A minibinder for a DUF2170 family protein

A binder for this site has to cover exposed hydrophobic side chains on a set of beta strands while accommodating the charges and loop backbone groups around them. Burying the greasy middle releases water, but any polar group buried with it needs a new partner. The target is a DUF2170 family protein from Pseudomonadota, and the binder is a three-helix protein of 81 residues.

Target sequence: MQSLLDQLRGLDALAGAAMGGLPVQLQPIPGSTPVVQVSIEGRDELPIFITSSDMQIICICYLWTEDEVKPERRTELLESLLDLNPSVPLSSFGRVDGRYVLTGALGRNARVEDVAREVAVLSDNAIDALDALSEFLN

Starting binder sequence: HRRPRRQVARLKEEIEESGGSPEAKQRYYDLSVLQISAILTHEKRAQVRARLRAGGSEEDEAELRRLEAELAEIQRRLRQR

This is the structural model for those sequences.
Amino acid sequence: MQSLLDQLRGLDALAGAAMGGLPVQLQPIPGSTPVVQVSIEGRDELPIFITSSDMQIICICYLWTEDEVKPERRTELLESLLDLNPSVPLSSFGRVDGRYVLTGALGRNARVEDVAREVAVLSDNAIDALDALSEFLN
Amino acid sequence: HRRPRRQVARLKEEIEESGGSPEAKQRYYDLSVLQISAILTHEKRAQVRARLRAGGSEEDEAELRRLEAELAEIQRRLRQR
């Protein structure tokens, strides 16, 4: 945890600047897994979670659950996600335990400026995804 | 993105309102951290499997067993919510 927090020093200011000056707040989440929650003013419903392993920094934004997908449109949604993935900048769609996500990964020793860009792009991508794919959701 | 932002806020508000007690919000964050733990554990397992393919060690085999047990426990907790 402490090494992740040290690596992310200044992320709030850098990510905020990358998003046109939005206030950004970092909150470490207690526990054995190193997780930092990133909250962006005006986007409180789409927090970004940052975690690390010995290989990488992973940024994660949860989008919607399987229960929120129109059952009759699910195959269309999945194909759309696959088709979009090559063109989504710095992020990829995925699913974990029935929750749809956008994720981005950086090398373990990424500079905080690169993490800030990843966060800003991921946040924008999440908004764009909800807008573009809302027709598939209940 | 006025329209997209309005739809995003509406969808999230509807989810929170239908289960939006402080307890439901806490479960949302606890679930998110547990799912992240699964992601990290899958990654570590892939790394250990790669080392085993390259020759590995007895320590790598023990670590693989530990990680598989950990994933099983995470999946059990996810099913019980």

All structures and binding effects here are computed, not measured. At the start, the binder's second helix lies across target F49, T51, I60 and Y62, with target D97 and R99 at the rim. Each design is compared with the reference, the best sequence so far, and its mutations are carried forward only if it replaces that reference.

R81Q, at the binder's C terminus, leaves the prediction essentially unchanged. The arginine forms a salt bridge with target D97, whereas glutamine finds no lasting partner. The binder also shifts, taking its V8 away from target E45 and L46. The salt bridge seems to be worth little, and the starting sequence remains the reference.

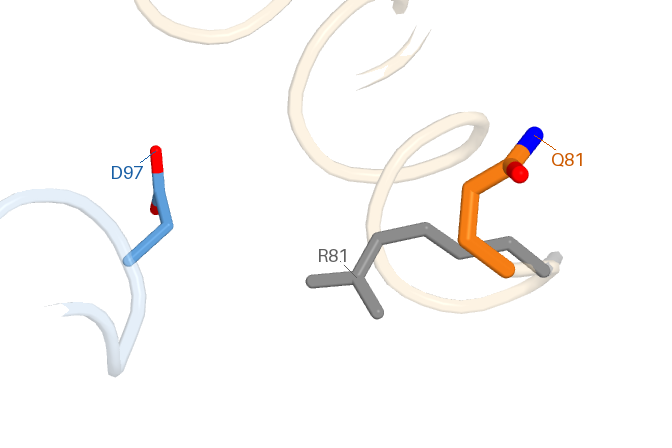
Binder R81Q near target D97, with the old side chain in gray, the new one in orange and the target in blue. In every panel, a dashed line is a polar contact in that particular model; only those that persist from model to model count as bonds in the text.

Y28T, in helix 2, is predicted to destabilize the complex severely. The tyrosine only grazes target Y62 and R99, yet with threonine the binder cannot be placed reliably. Such light contacts do not explain the loss. Perhaps the ring supports the binder's own fold, or beta-branched threonine suits the helix poorly.

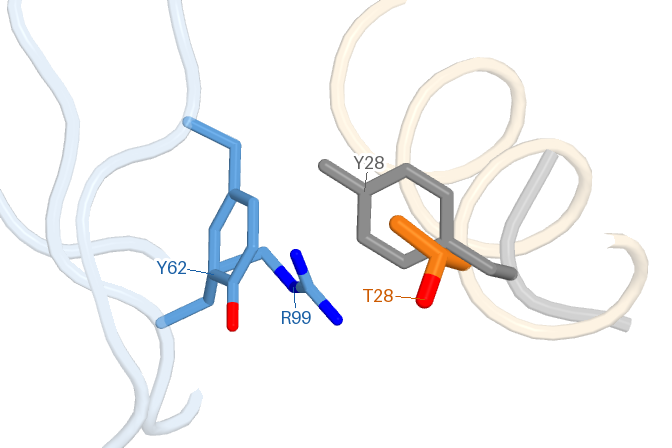
Binder Y28T beside target Y62 and R99.

A design combining I15A in helix 1 with E43I in helix 2 comes out behind in the prediction. Binder I15 has no stable contact with the target, while E43 hydrogen-bonds to target S53 and Q56 and rests against M55. Isoleucine cannot make those bonds, but alanine could also loosen the binder's fold. The new binding arrangement is uncertain, and neither mutation can be blamed alone.

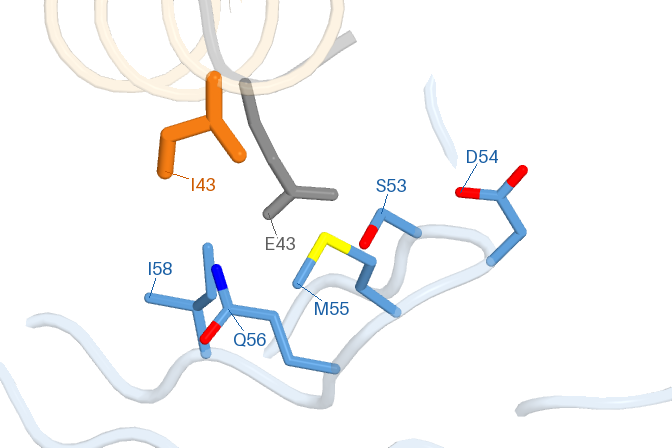
Binder E43I, laid onto the earlier design's pose, with target S53, M55 and Q56.

S32W, in helix 2, is computed to be favorable and gives a new reference. Like the serine, tryptophan lies against target F49 and Y62, but it gives up hydrogen bonds to Y62 and R99. The binder moves, so that its R6 reaches target E68 and the backbone of E45 and L63, while its V8 and K12 leave target L46 and E45, respectively. The gain may come from burying more nonpolar surface, from the repositioning, or from both.

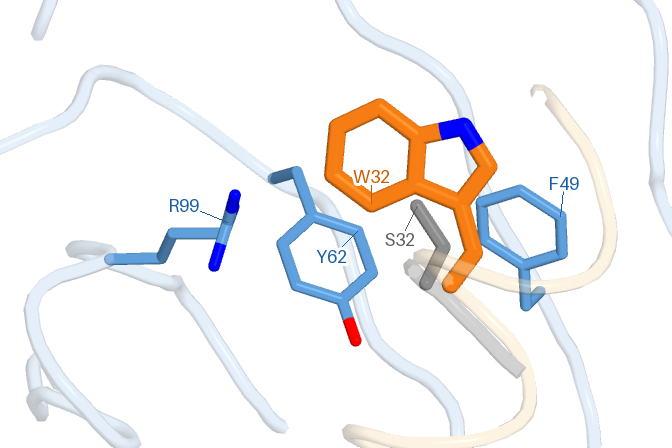
Binder S32W with target F49, Y62 and R99.

R6S, in the N-terminal loop, is predicted to destabilize this complex. Serine keeps the hydrogen bond to the backbone of target E45 but loses the one to L63, along with a salt bridge to E68. Binder Q7 also loses its backbone hydrogen bond with target E68. In this setting, new contacts from binder P4 to target S134 and L137 apparently fail to compensate.

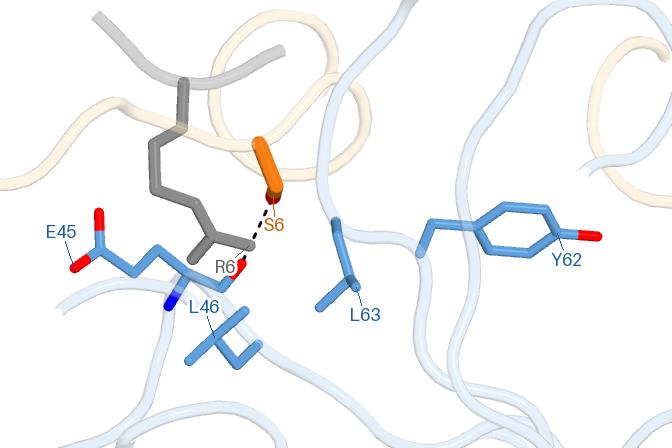
Binder R6S near target E45, Y62 and L63, with the old binder laid onto the new pose.

With Y29T in helix 2, the design falls behind in the prediction. Both side chains touch target I29, so the local contact does not explain the result. The binder shifts, however, and its R6 lets go of target E45, L63 and E68. That distant loss may outweigh a new hydrogen bond from binder Q35 to target Y62.

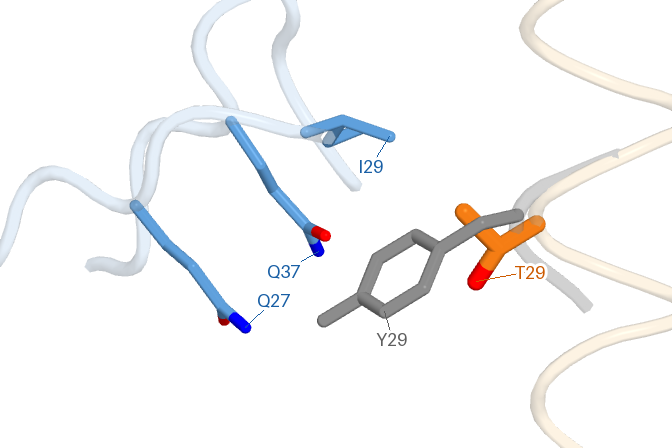
Binder Y29T with target Q27, I29 and Q37.

V33Q in helix 2 and R81F at the C terminus are together predicted to stabilize the complex, and both enter the reference. Where valine simply touches target I29, glutamine settles along the target loop and hydrogen-bonds to the backbone of I29, P30 and T33. The phenylalanine only brushes target R99. An amide is a natural partner for exposed backbone, which makes V33Q the likelier contributor, although it is not tested alone.

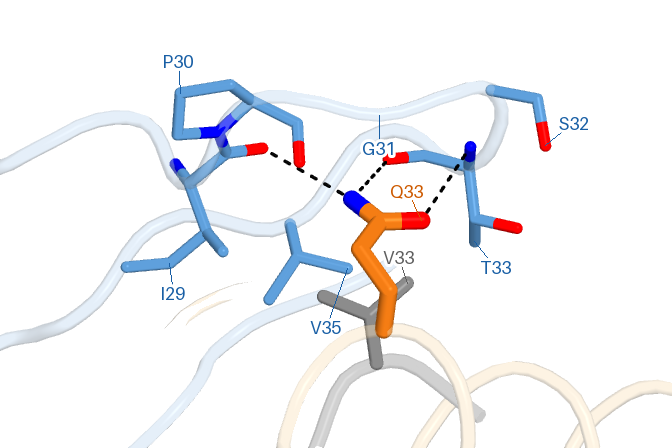
Binder V33Q along the target loop from I29 to T33.

I36F, in the middle of helix 2, is computed to be strongly unfavorable. Isoleucine sits on target V35 and T51, and the ring reaches F49 and I60 as well, but binder L40 loses its hold on target T51. The larger side chain probably crowds the space between helix and strands. Touching more residues need not mean fitting better.

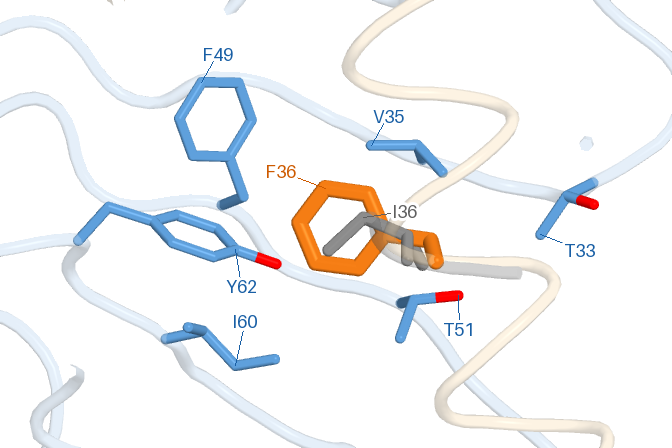
Binder I36F among target V35, F49, T51 and I60.

Q7R, at the start of helix 1, comes out behind in the prediction. Glutamine touches target T65, has a backbone hydrogen bond with E68 and also hydrogen-bonds to R99. Arginine trades these for a salt bridge to target D67 and brings its positive charge close to R99. The lost bonds and the repulsion plausibly cost more than the bridge returns.

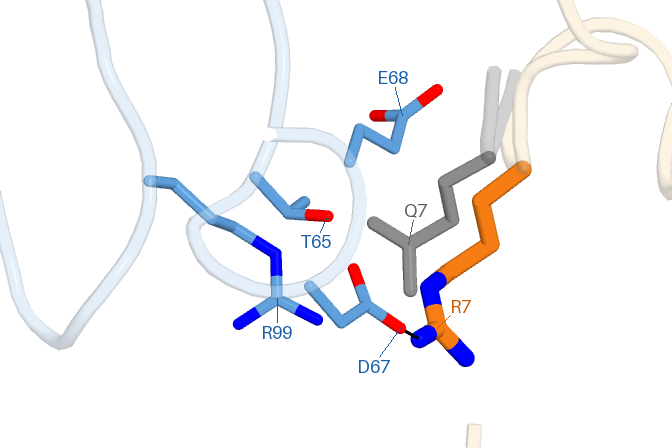
Binder Q7R with target T65, D67, E68 and R99.

R5T, in the N-terminal loop, is computed to be neutral and is not kept. Arginine makes only glancing contact with target E68 and N138, and threonine likewise skims E68. Binder W32 loses touch with target P47, at no evident cost. In this reference, the side chain at position 5 seems to do little.

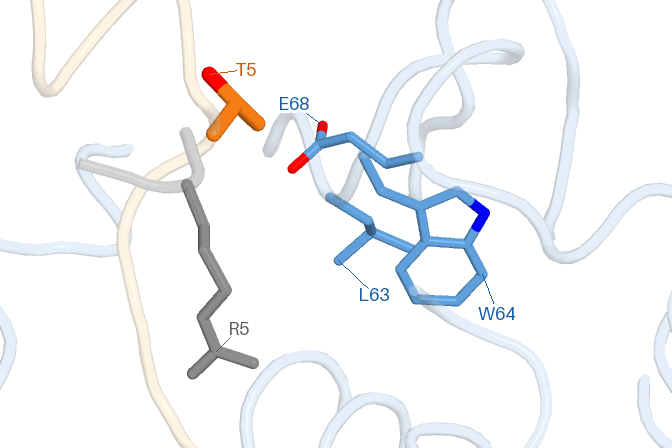
Binder R5T near target L63, W64 and E68, with the old binder laid onto the new pose.

Q35E, in helix 2, comes out level in the prediction, so glutamine stays. Glutamate gives up contact with target Y62 and forms a salt bridge with R99, while binder H42 gains a hydrogen bond to target D97. A charge must shed water to pair up, and that cost may cancel the attraction.

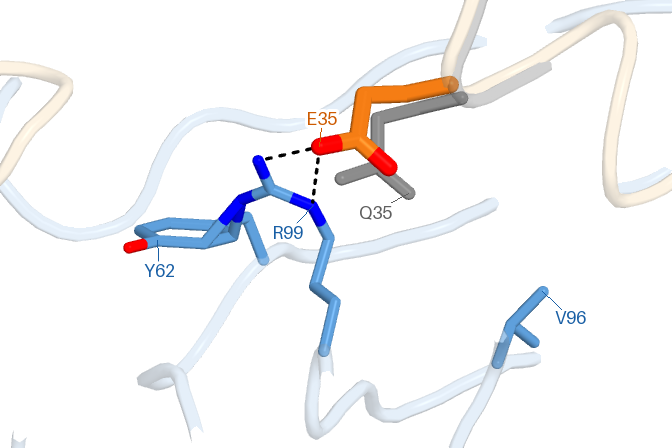
Binder Q35E with target Y62, V96 and R99.

W32I is predicted to stabilize the complex, and this design becomes the reference. Tryptophan covers target P47, F49 and Y62, whereas isoleucine fits against I29 and F49. Binder V8 now reaches target F49 too, and binder R6 lies against target L63. Both residues improve on what preceded them, which suggests that the position welcomes nonpolar surface but works best when a compact side chain leaves room for its neighbors.

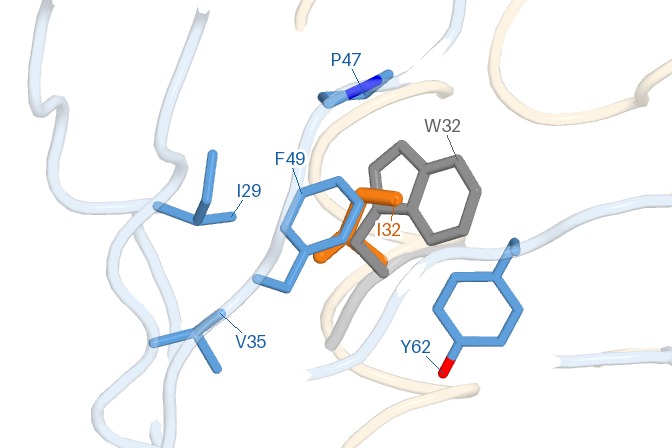
Binder W32I among target I29, P47, F49 and Y62.

I32F, at the same position, falls far behind in the prediction. The ring leaves target I29 for the P47, F49 and Y62 patch that tryptophan occupied, and binder V8 loses target F49. This supports the inference that shape matters beyond hydrophobicity, though the contacts do not explain why phenylalanine trails isoleucine by more than tryptophan does.

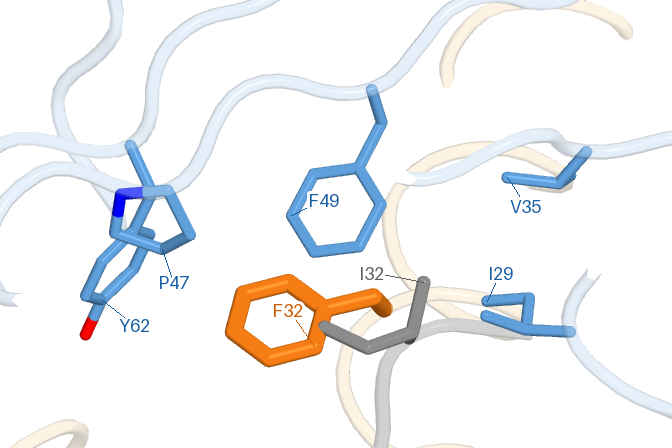
Binder I32F with target I29, P47, F49 and Y62.

Pairing Q7M in helix 1 with Q33Y in helix 2 is computed to be highly unfavorable. Methionine lies against target Y62, T65 and R99 but loses the hydrogen bond to R99. Tyrosine keeps a bond to the backbone of target T33 and loses those to target I29, P30 and S32. Each mutation removes an amide that had polar partners, so either could be responsible.

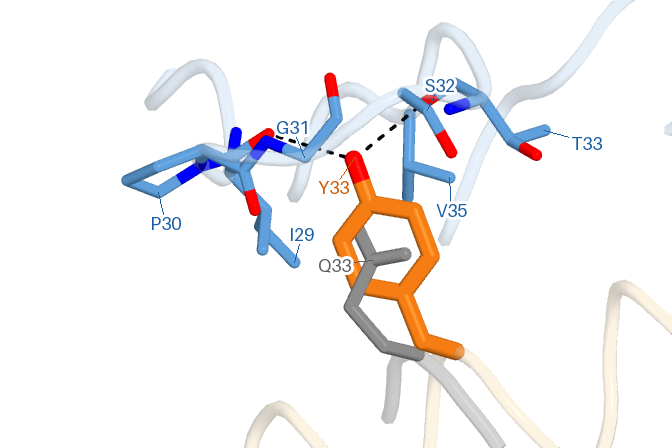
Binder Q33Y beside target I29, P30, G31, S32 and T33.

R6S, now made in the reference carrying I32, Q33 and F81, comes out ahead in the prediction and is kept. Here arginine touches target L63 and L130 and has a backbone hydrogen bond with E68, without the earlier salt bridge. Serine rests on target Y62 instead, and binder R5 settles against target W64 and pairs backbone to backbone with T65. The same mutation was unfavorable before, so its value depends on context. Arginine seems now to offer less, and removing it may let the loop sit closer.

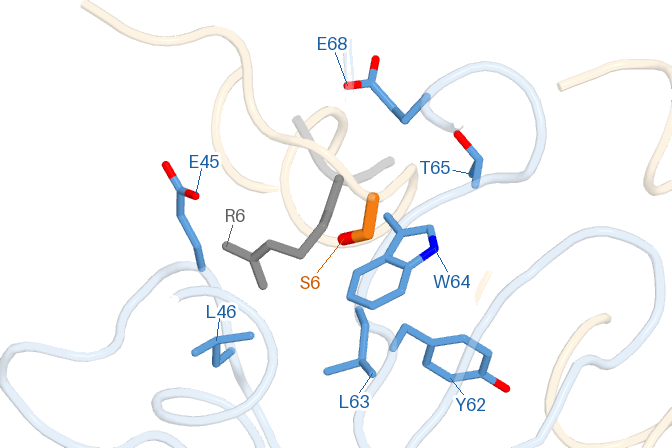
Binder R6S with target Y62, L63, W64, T65 and E68.

Q7M on its own is predicted to destabilize the complex greatly. Methionine keeps contact with target T65 and adds Y62 and a backbone bond with L63, but it touches R99 without hydrogen-bonding to it. The loop rearranges, and binder R5 loses target W64 and T65, while binder R3 gains a salt bridge to target D131. Arginine and methionine at position 7 both forfeit the bond to target R99, which points to a need for the neutral amide.

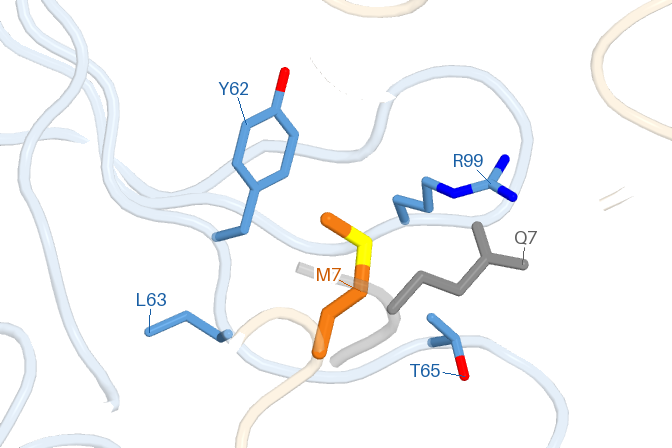
Binder Q7M with target Y62, L63, T65 and R99.

Q47E, farther along helix 2, makes no clear difference to the prediction and is left out. Glutamine rests on target M55, which glutamate hardly reaches, and binder P4 loses target E45. These peripheral contacts appear to carry little weight.

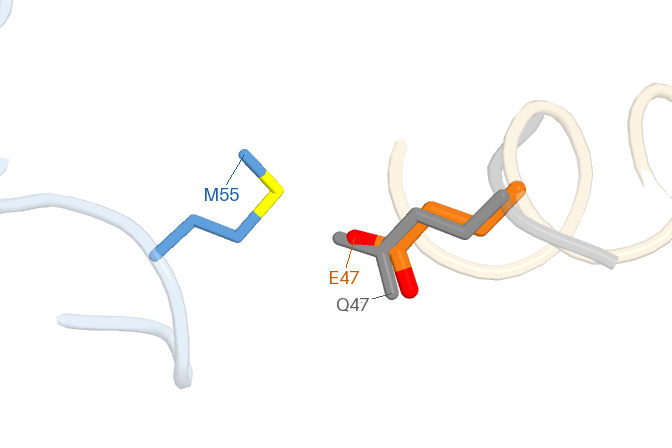
Binder Q47E next to target M55.

K12Y, in helix 1, is computed to be about neutral, so the reference stands. Lysine hydrogen-bonds to the backbone of target D44 and lies along P47, whereas tyrosine merely grazes target Q37. The lysine's contacts seem dispensable, perhaps because water can satisfy that backbone equally well.

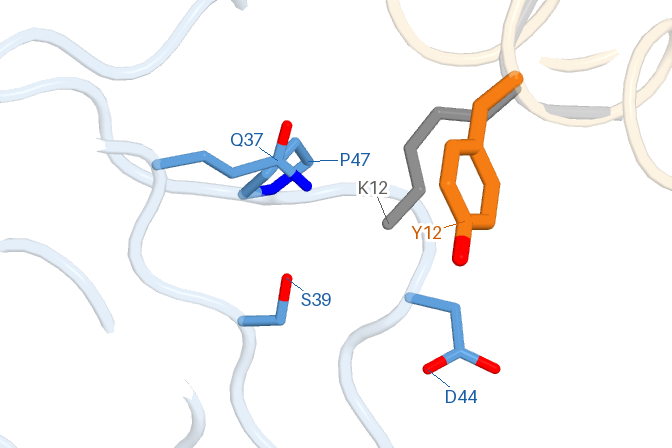
Binder K12Y with target Q37, S39, D44 and P47.

E43D in helix 2, combined with Q75M in helix 3, is computed to be unfavorable. Aspartate, one carbon shorter than glutamate, loses the hydrogen bonds to target S53 and Q56 and scarcely reaches S53. Methionine stays against target D97 but drops glutamine's hydrogen bond to it. Binder R10 also loses its bonds to target T65 and E68. The cost cannot be divided between the mutations, and neither is kept.

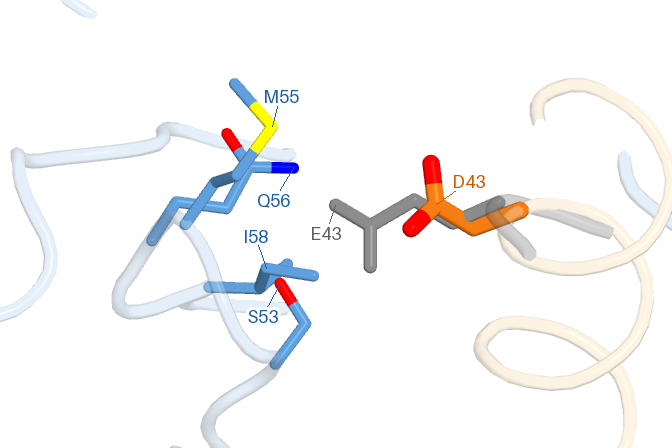
Binder E43D with target S53, M55, Q56 and I58.

The best design overall carries R6S, S32I, V33Q and R81F relative to the start. It comes out far ahead of the starting binder in the prediction, and its interface is modelled with confidence.

Final binder sequence: HRRPRSQVARLKEEIEESGGSPEAKQRYYDLIQLQISAILTHEKRAQVRARLRAGGSEEDEAELRRLEAELAEIQRRLRQF

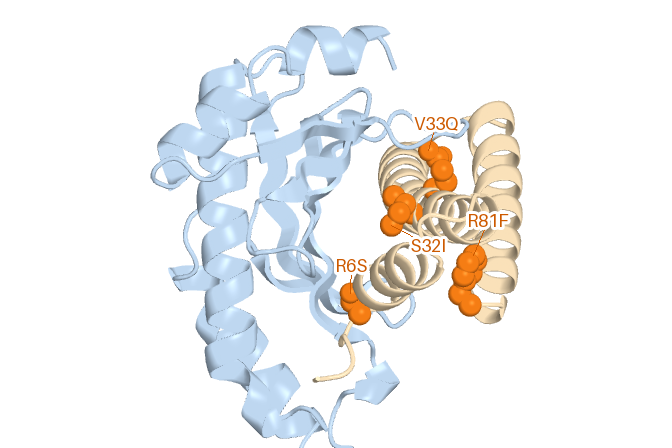
The whole final complex, with the target in pale blue, the binder in pale orange and side chains that differ from the start as orange spheres.

The predictions favor a binder whose second helix meets the target's strands with compact aliphatic side chains. Binder I32 covers target I29 and F49, and binder I36 covers target V35, T51 and Y62, with the binder's V8, I39 and L40 completing the patch. Phenylalanine is best avoided at both 32 and 36. The binder's flanking Y28 and Y29, by contrast, fare better than threonine, especially at 28.

Around that patch, the predictions favor polar side chains with the right reach. The clearest case is binder Q7, which bonds to target R99 and tolerates neither arginine nor methionine. Binder Q33 suits the target backbone from I29 to T33, and binder E43 reaches target S53 and Q56, although the evidence for both comes from paired mutations. Once the helix carries I32 and Q33, a small serine at binder position 6 is preferred, apparently letting the loop lie along target W64 and T65. Adding a salt bridge at the rim brings no predicted gain in these designs, so the better course is to keep the center snug and the hydrogen bonds around it intact.